# Substitutions in a minibinder against a Eubacteriales nucleotidyltransferase substrate binding protein

Target sequence: MLQKIEHYISALAQLEQAVAIYQKSQQDALYRDGLIQRFEFTVELAWKSIKEYLEDQGSTTPIATPRAVLKEAFAAGVIQDAEEWNKIITARNITSHVYDEKTAEDVAAQICNDFLPLLKALGKFYCD

Starting binder sequence: MSEELEFIISLIELHKQIVIDYEEDLDEEYEWDDEGALDPEEFLLKHLKFLIKMIIIYIKRNQ

Folding the sequences together gives this model.
Amino acid sequence: MLQKIEHYISALAQLEQAVAIYQKSQQDALYRDGLIQRFEFTVELAWKSIKEYLEDQGSTTPIATPRAVLKEAFAAGVIQDAEEWNKIITARNITSHVYDEKTAEDVAAQICNDFLPLLKALGKFYCD
Amino acid sequence: MSEELEFIISLIELHKQIVIDYEEDLDEEYEWDDEGALDPEEFLLKHLKFLIKMIIIYIKRNQ
Repeated sequence: MLQKIEHYISALAQLEQAVAIYQKSQQDALYRDGLIQRFEFTVELAWKSIKEYLEDQGSTTPIATPRAVLKEAFAAGVIQDAEEWNKIITARNITSHVYDEKTAEDVAAQICNDFLPLLKALGKFYCD
Repeated sequence: MSEELEFIISLIELHKQIVIDYEEDLDEEYEWDDEGALDPEEFLLKHLKFLIKMIIIYIKRNQ
């Protein structure tokens, strides 16, 4: 298994645990903010592991940004929901700066409800 | 160890792995240019500040 893929799978497992803990905590701010940090790390590893995978498959396209990687991943069938993955990148960009409570609550809800399934699907793709 | 402390510690371990990954990527041609994204050093620094914030919250809750 390629190195970035191994790191992605490990980060994803921690993100899954963080979602469960956050939800059990009734949306506690400490667990919410730690969930967001795990999300940001998992997203970084998502596009970097995809880049590593595509290069291993023979891609010669100079892939320089997360959105460019995701576009090629969609064309190659690695991911299925290109527009939703773009929302993942937007959410990562929003949370990468200082954020208020409202933003944190909104993004945490998106992570749990909308984004985690896509991140898990990528993990499943690597393991099939 | 409390659930909160375990949660913070596991995040520290993940952060260490991310730092190692960035160090390995320094010799590669990456562009960090995405709208609204921080460069790698700012990203790592932001996360360190956030870990400190979480530790302070933990200490205050357990006084």

All structures and binding changes described here were computed, and none was measured.

## Design 1: F7D

F7D left the predicted interaction essentially undisturbed. In the binder's first helix, Phe7 had packed against target Ala18, Ile21, Leu30, Tyr31, Gly34 and Arg38. Aspartate kept only the Tyr31 packing and a backbone hydrogen bond to Arg38, but added a salt bridge to that arginine, which may have offset the lost nonpolar surface. The starting binder remained the parent.

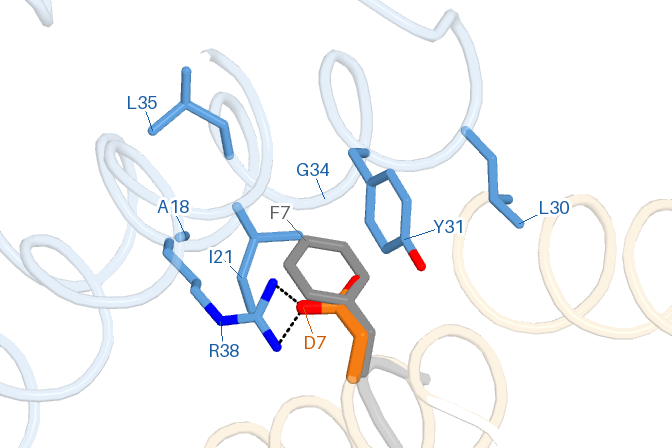
F7D near target Ile21, Tyr31 and Arg38, with the old side chain gray, the new one orange and target residues blue. Each close-up shows one of several predicted models, with close polar atoms joined by dashes; the text goes by what most predictions agree on, which may be fewer bonds.

## Design 2: F50V

The F50V variant's predicted grip was tighter than the parent's. Phe50, in the second helix, had lain against target Gln37 and Tyr99, whereas valine touched only Gln37. Binder Lys46 also gained a hydrogen bond to Gln37. The smaller side chain may have let the helix settle more comfortably, although contacts were lost as well as gained. This design became the parent.

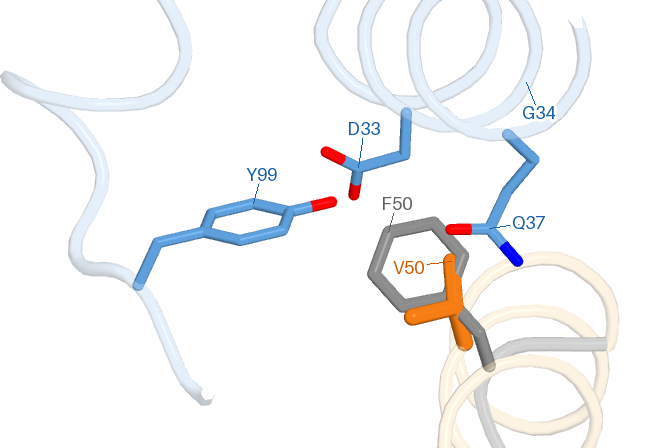
F50V near target Gln37 and Tyr99.

## Design 3: E4S

E4S had no appreciable effect on modelled binding. Serine, early in the first helix, preserved the packing and backbone hydrogen bond with target Tyr31, added contact with Leu30 and removed a negative charge near Asp28. That repulsion was presumably minor, and the parent was kept.

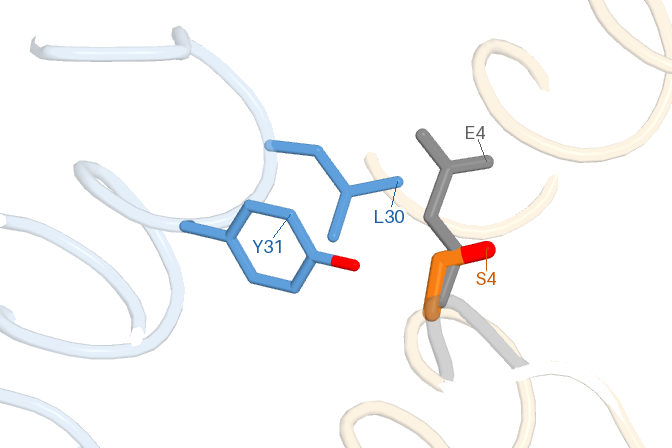
E4S beside target Leu30 and Tyr31.

## Design 4: R61S

Grafting R61S onto the parent greatly loosened its predicted grip. Arg61, near the end of the second helix, had formed a salt bridge with target Asp28. Serine, short and uncharged, made no persistent contact with the target. The size of the loss suggested that this charge pair anchored the helix end, and Arg61 was retained.

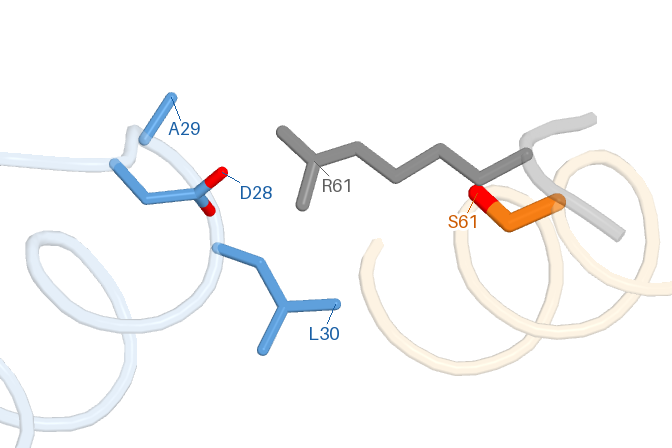
R61S near target Asp28, Ala29 and Leu30.

## Design 5: E4S+I18R+G36N

Predicted affinity after E4S+I18R+G36N was reduced. Binder Ser4 behaved as before. In the first helix, Arg18 gave up isoleucine's packing on target Leu45 and paired with Glu44, but approached the like-charged Lys48. In the binder's loop, Asn36 made a backbone hydrogen bond to target His97, which glycine had only grazed. E4S alone had been neutral, pointing to the other substitutions or the combination. The set was discarded.

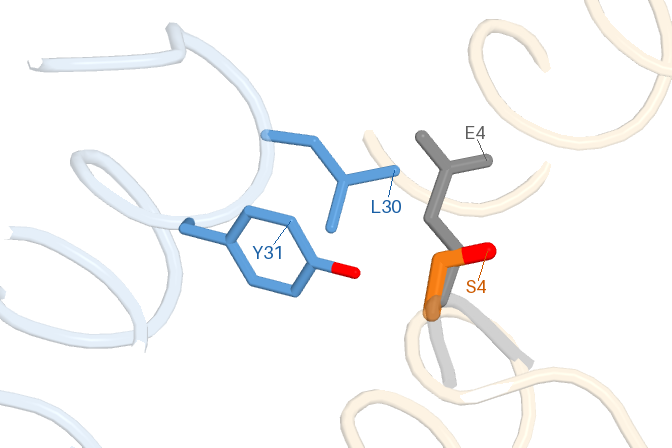
E4S beside target Leu30 and Tyr31.

## Design 6: I18R

With I18R alone, the modelled interaction was largely undisturbed. Arginine still packed on target Phe41, plausibly through its aliphatic stem, but lost Leu45 and showed neither the Glu44 pairing nor the Lys48 repulsion. It therefore did not account for the loss in design 5 by itself. The parent was unchanged.

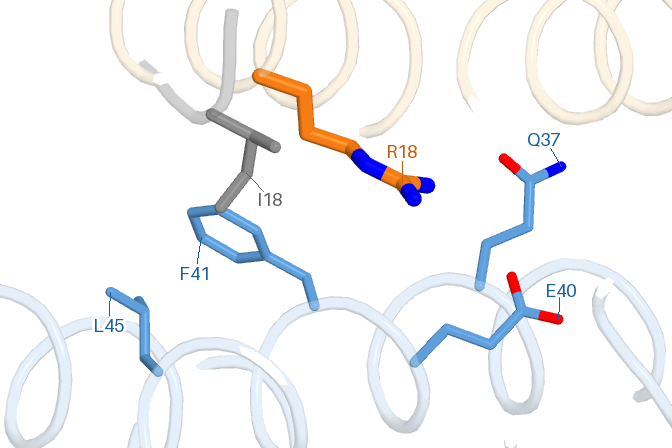
I18R near target Glu40, Phe41 and Leu45.

## Design 7: Q17P+E29I+L38V

The Q17P+E29I+L38V variant was predicted to hold the target more loosely. Binder Pro17 still touched target His7, but proline lacks the amide hydrogen that a helix needs and may have strained it. In the loop, Ile29 lost glutamate's marginal contact with target Ile63, and Val38 touched Arg92 instead of Ser96 and His97. These effects could not be separated, and none of the substitutions was kept.

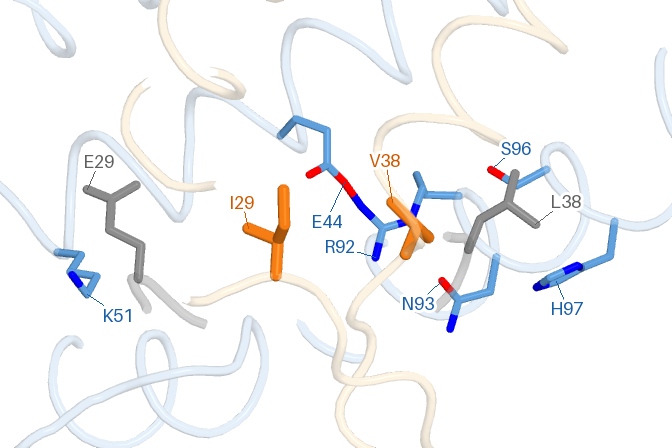
L38V and E29I with target Lys51, Arg92, Ser96 and His97.

## Design 8: E4F+D25Q+A37T

E4F+D25Q+A37T sharply weakened predicted binding. Binder Phe4 packed on target Leu30 and Tyr31, and loop residue Thr37 gained a hydrogen bond to target Arg92. At the end of the first helix, Gln25 replaced aspartate's salt bridges to target Lys4 and Lys48 with a hydrogen bond to Lys48. Removing an acid from between these lysines was a plausible cause, though it was not tested alone. The parent stood.

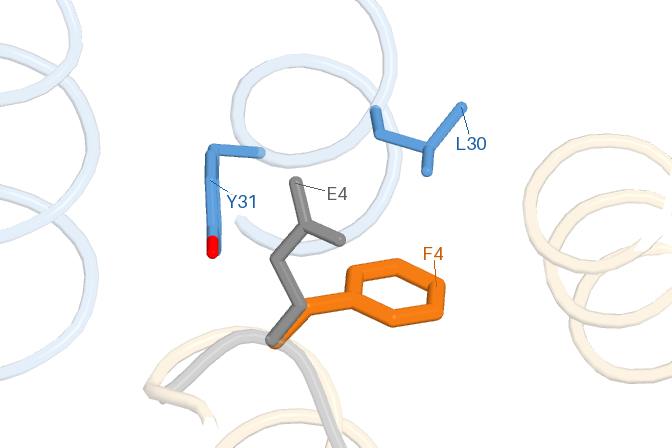
E4F beside target Leu30 and Tyr31.

## Design 9: L11F+Q17L+G36F

Adding L11F+Q17L+G36F to the parent loosened its computed grip. Binder Phe11 met the same target residues as leucine (Gln37, Arg38 and Phe41), Leu17 still lay on target His7, and Phe36 packed on target Asn93. Binder His15 lost contact with Phe41, and Asp21 with His7. The added bulk may have displaced the first helix, and the set was dropped.

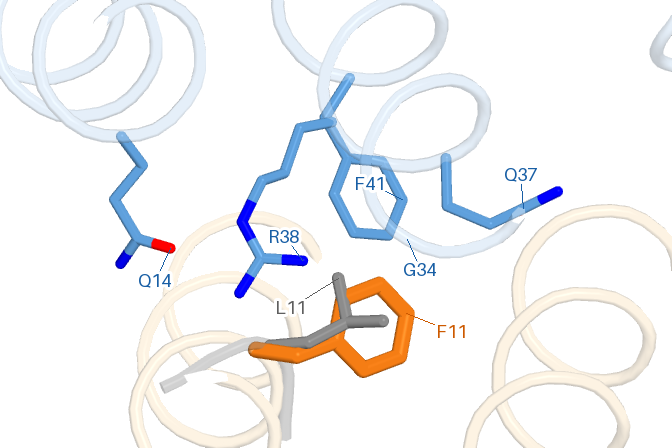
L11F near target Gln37, Arg38 and Phe41.

## Design 10: S10G+L11N+Y30D

Predicted affinity after S10G+L11N+Y30D was improved. In the first helix, Gly10 lost serine's hydrogen bond to target Arg38. Asn11 gave up packing on target Phe41 but hydrogen-bonded to Gln37, Arg38 and the Gly34 backbone, polar groups that leucine could not satisfy. In the loop, Asp30 exchanged tyrosine's packing on target Trp47 for a salt bridge with Lys51. Either set of new polar contacts could have contributed, and all three substitutions passed into the new parent.

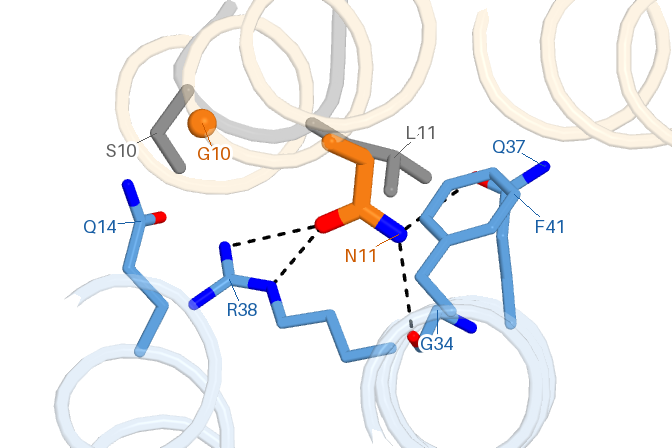
L11N and S10G near target Gly34, Gln37 and Arg38.

## Design 11: E4S+I18R+H47E

Due to E4S+I18R+H47E, the predicted interaction was severely undermined. In the second helix, His47 had packed on target Gln37, Glu40 and Phe41 and hydrogen-bonded to the first two, whereas Glu47 made no stable contact. Binder Arg18 left target Leu45 and paired with Glu40 and Glu44, close to the like-charged Arg92. Ser4 stayed on target Tyr31. The center of the interface appeared to have rearranged, and the parent was kept.

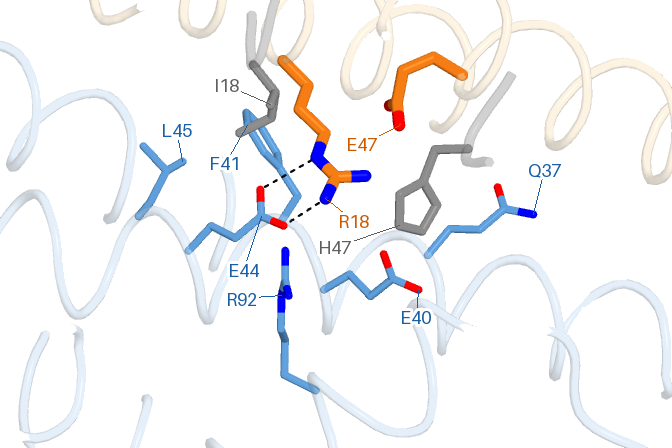
I18R and H47E near target Gln37, Glu40, Phe41, Glu44 and Arg92.

## Design 12: I18R

The I18R variant's modelled grip was looser than that of the current parent. Arginine lost target Leu45 and paired with Glu44 near Lys48, while binder Tyr22 lost its hydrogen bond to Glu44. Because the same substitution had been neutral in design 6, its cost seemed to depend on context, perhaps through competition with Tyr22 or repulsion from Lys48. Ile18 was retained.

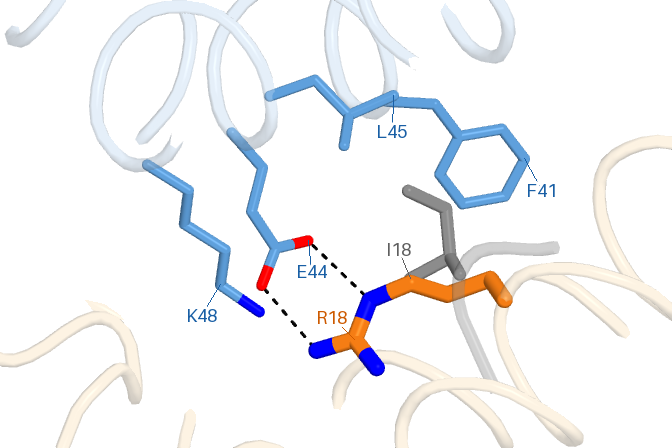
I18R near target Phe41, Glu44, Leu45 and Lys48.

## Design 13: E4S

E4S again had little effect on predicted binding. Serine maintained the packing and backbone hydrogen bond with target Tyr31, neither of which evidently required glutamate. Relieving the repulsion from target Asp28 still brought no clear gain, and the parent was unchanged.

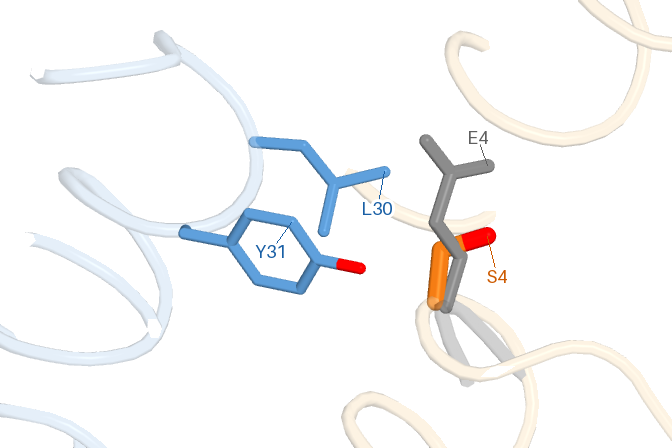
E4S beside target Leu30 and Tyr31.

## Design 14: G36N

Grafting G36N onto the parent left its predicted grip about the same. Glycine and asparagine both hydrogen-bonded to target His97 through the binder's backbone, so the new side chain apparently added little. Neighboring Glu35 lost its backbone hydrogen bond to target Asn93 at no evident cost. The substitution was not adopted.

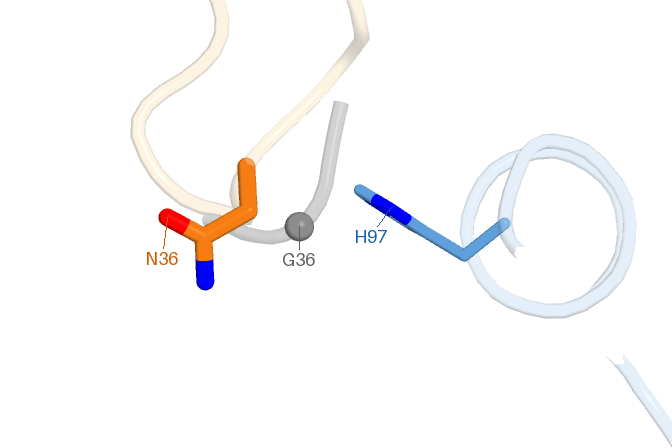
G36N beside target His97.

## Design 15: H47E

Computed affinity after H47E was essentially unchanged. Unlike in design 11, glutamate stayed engaged, packing on target Gln37 and Phe41 and hydrogen-bonding to Gln37, although histidine's bond to Glu40 gave way to a like-charge approach. No single substitution from design 11 had reproduced its large loss, suggesting that they were more damaging together. His47 was kept.

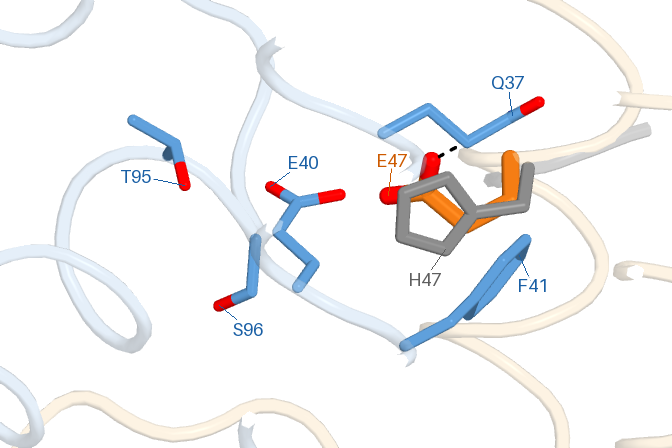
H47E near target Gln37, Glu40 and Phe41.

## Design 16: D34E+E35Q+M54E

Due to D34E+E35Q+M54E, the modelled interaction was strongly undermined. In the loop, Glu34 kept the salt bridge to target Arg67 and added packing on Pro66, while Gln35 lost the backbone hydrogen bond to target Asn93. In the second helix, Glu54 replaced methionine's packing on target Gly34 with a hydrogen bond to its backbone. Partly burying a charge there may have been costly, but this substitution was not isolated. The set was discarded.

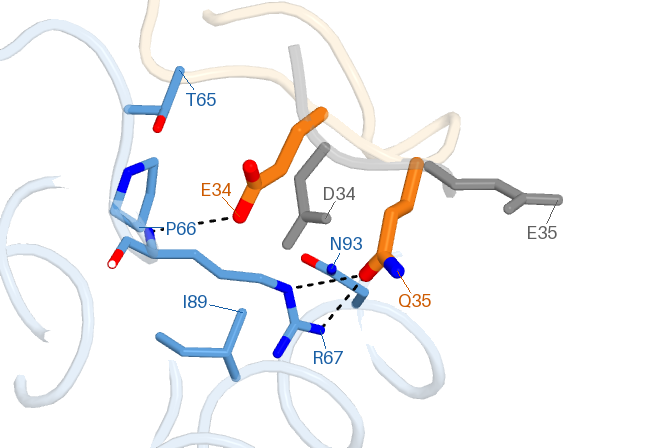
D34E and E35Q near target Pro66, Arg67 and Asn93.

## Design 17: H15F

The H15F variant's predicted grip was about as tight as the parent's. Histidine and phenylalanine both packed on target Phe41 from the first helix, so either flat ring seemed adequate and extra hydrophobicity offered no advantage. The parent was retained.

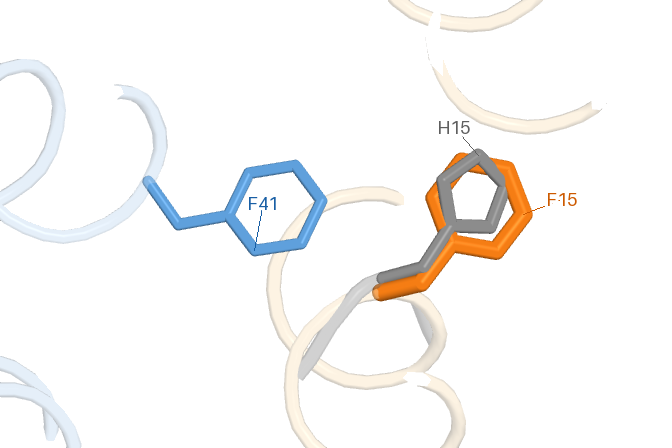
H15F beside target Phe41.

## Design 18: Q17I+I18M+E29D

Q17I+I18M+E29D had no clear effect on predicted binding. Binder Ile17 stayed on target His7, and Met18 preserved the packing on target Phe41 and Leu45 while also reaching Glu44. Loop residue Asp29 lost only glancing contacts with target Pro62, Ile63 and Ala64. The main packing was thus conserved, which probably explained the tolerance. The parent stood.

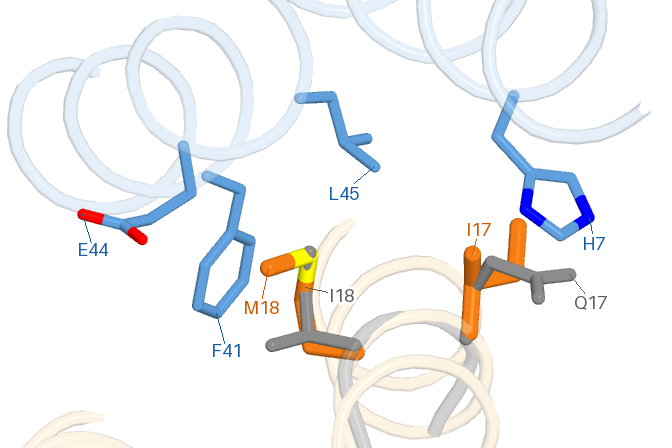
I18M and Q17I near target His7, Phe41, Glu44 and Leu45.

## Design 19: D30Y+E31Y+W32Y

Adding D30Y+E31Y+W32Y left the parent's computed grip much as it was. In the loop, Tyr30 traded the salt bridge to target Lys51 for packing on Trp47, Lys51 and Ala64. Tyr31, replacing a barely engaged glutamate, packed on target Trp47 and Lys48 and hydrogen-bonded to Lys48. Tyr32 lost tryptophan's slight contact with target Pro66. Aromatic packing may have compensated for the lost charge pair, but the set was not adopted.

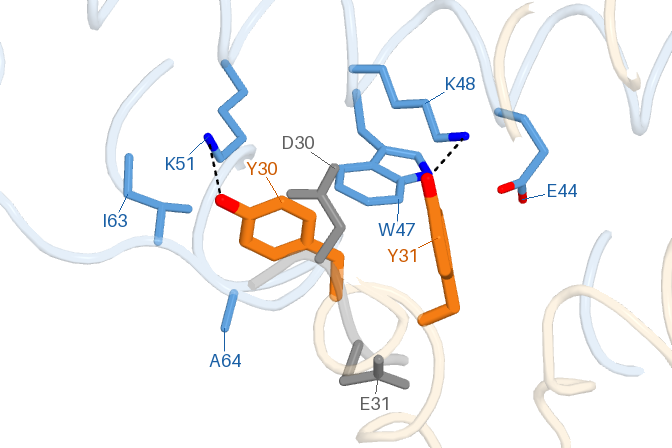
D30Y and E31Y near target Trp47, Lys48, Lys51 and Ala64.

## Resulting binder

The best overall was design 10, carrying S10G+L11N+Y30D+F50V. Its interface was modelled with confidence, and it was predicted to bind far better than the starting binder.

Final binder sequence: MSEELEFIIGNIELHKQIVIDYEEDLDEEDEWDDEGALDPEEFLLKHLKVLIKMIIIYIKRNQ

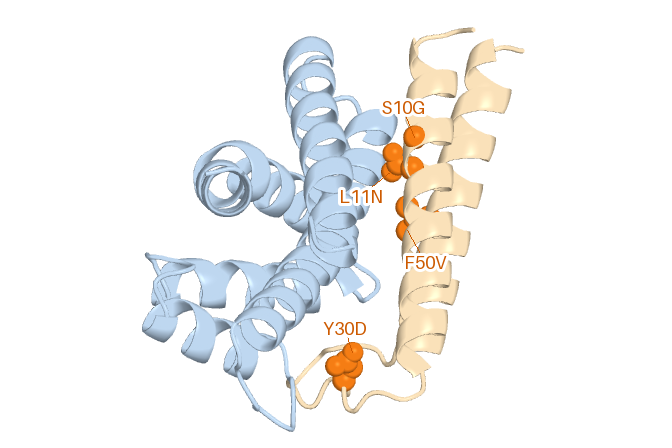
The final complex, with the target pale blue, the binder pale orange and side chains that differ from the start as orange spheres.

## What the predictions favored against this target

The predictions favored a packed center bounded by complementary charges. Binder Leu14, His15, Ile18, Phe43 and His47 surrounded target Phe41. Either ring served at position 15, and position 18 suited a nonpolar side chain that also reached target Leu45. Beside target Gln37, valine was preferred to phenylalanine at position 50. Asn11 supplied hydrogen bonds to target Gly34, Gln37 and Arg38, although its benefit was seen only together with Gly10 and Asp30.

The clearest charge requirement was binder Arg61 opposite target Asp28. The best design also placed Lys46 and Lys53 against target Glu40 and Asp33, and the acids Glu24, Asp25, Glu28, Asp30 and Asp34 against target Lys4, Lys48, Lys51 and Arg67. Binder positions 4, 7, 36 and 47 each tolerated a single substitution.

The predictions argued against removing Arg61 and, depending on context, against arginine at position 18. On the weaker evidence of combined substitutions, they also disfavored proline within the first helix, added bulk at positions 11 and 36, neutralizing Asp25 and placing an acid at position 54.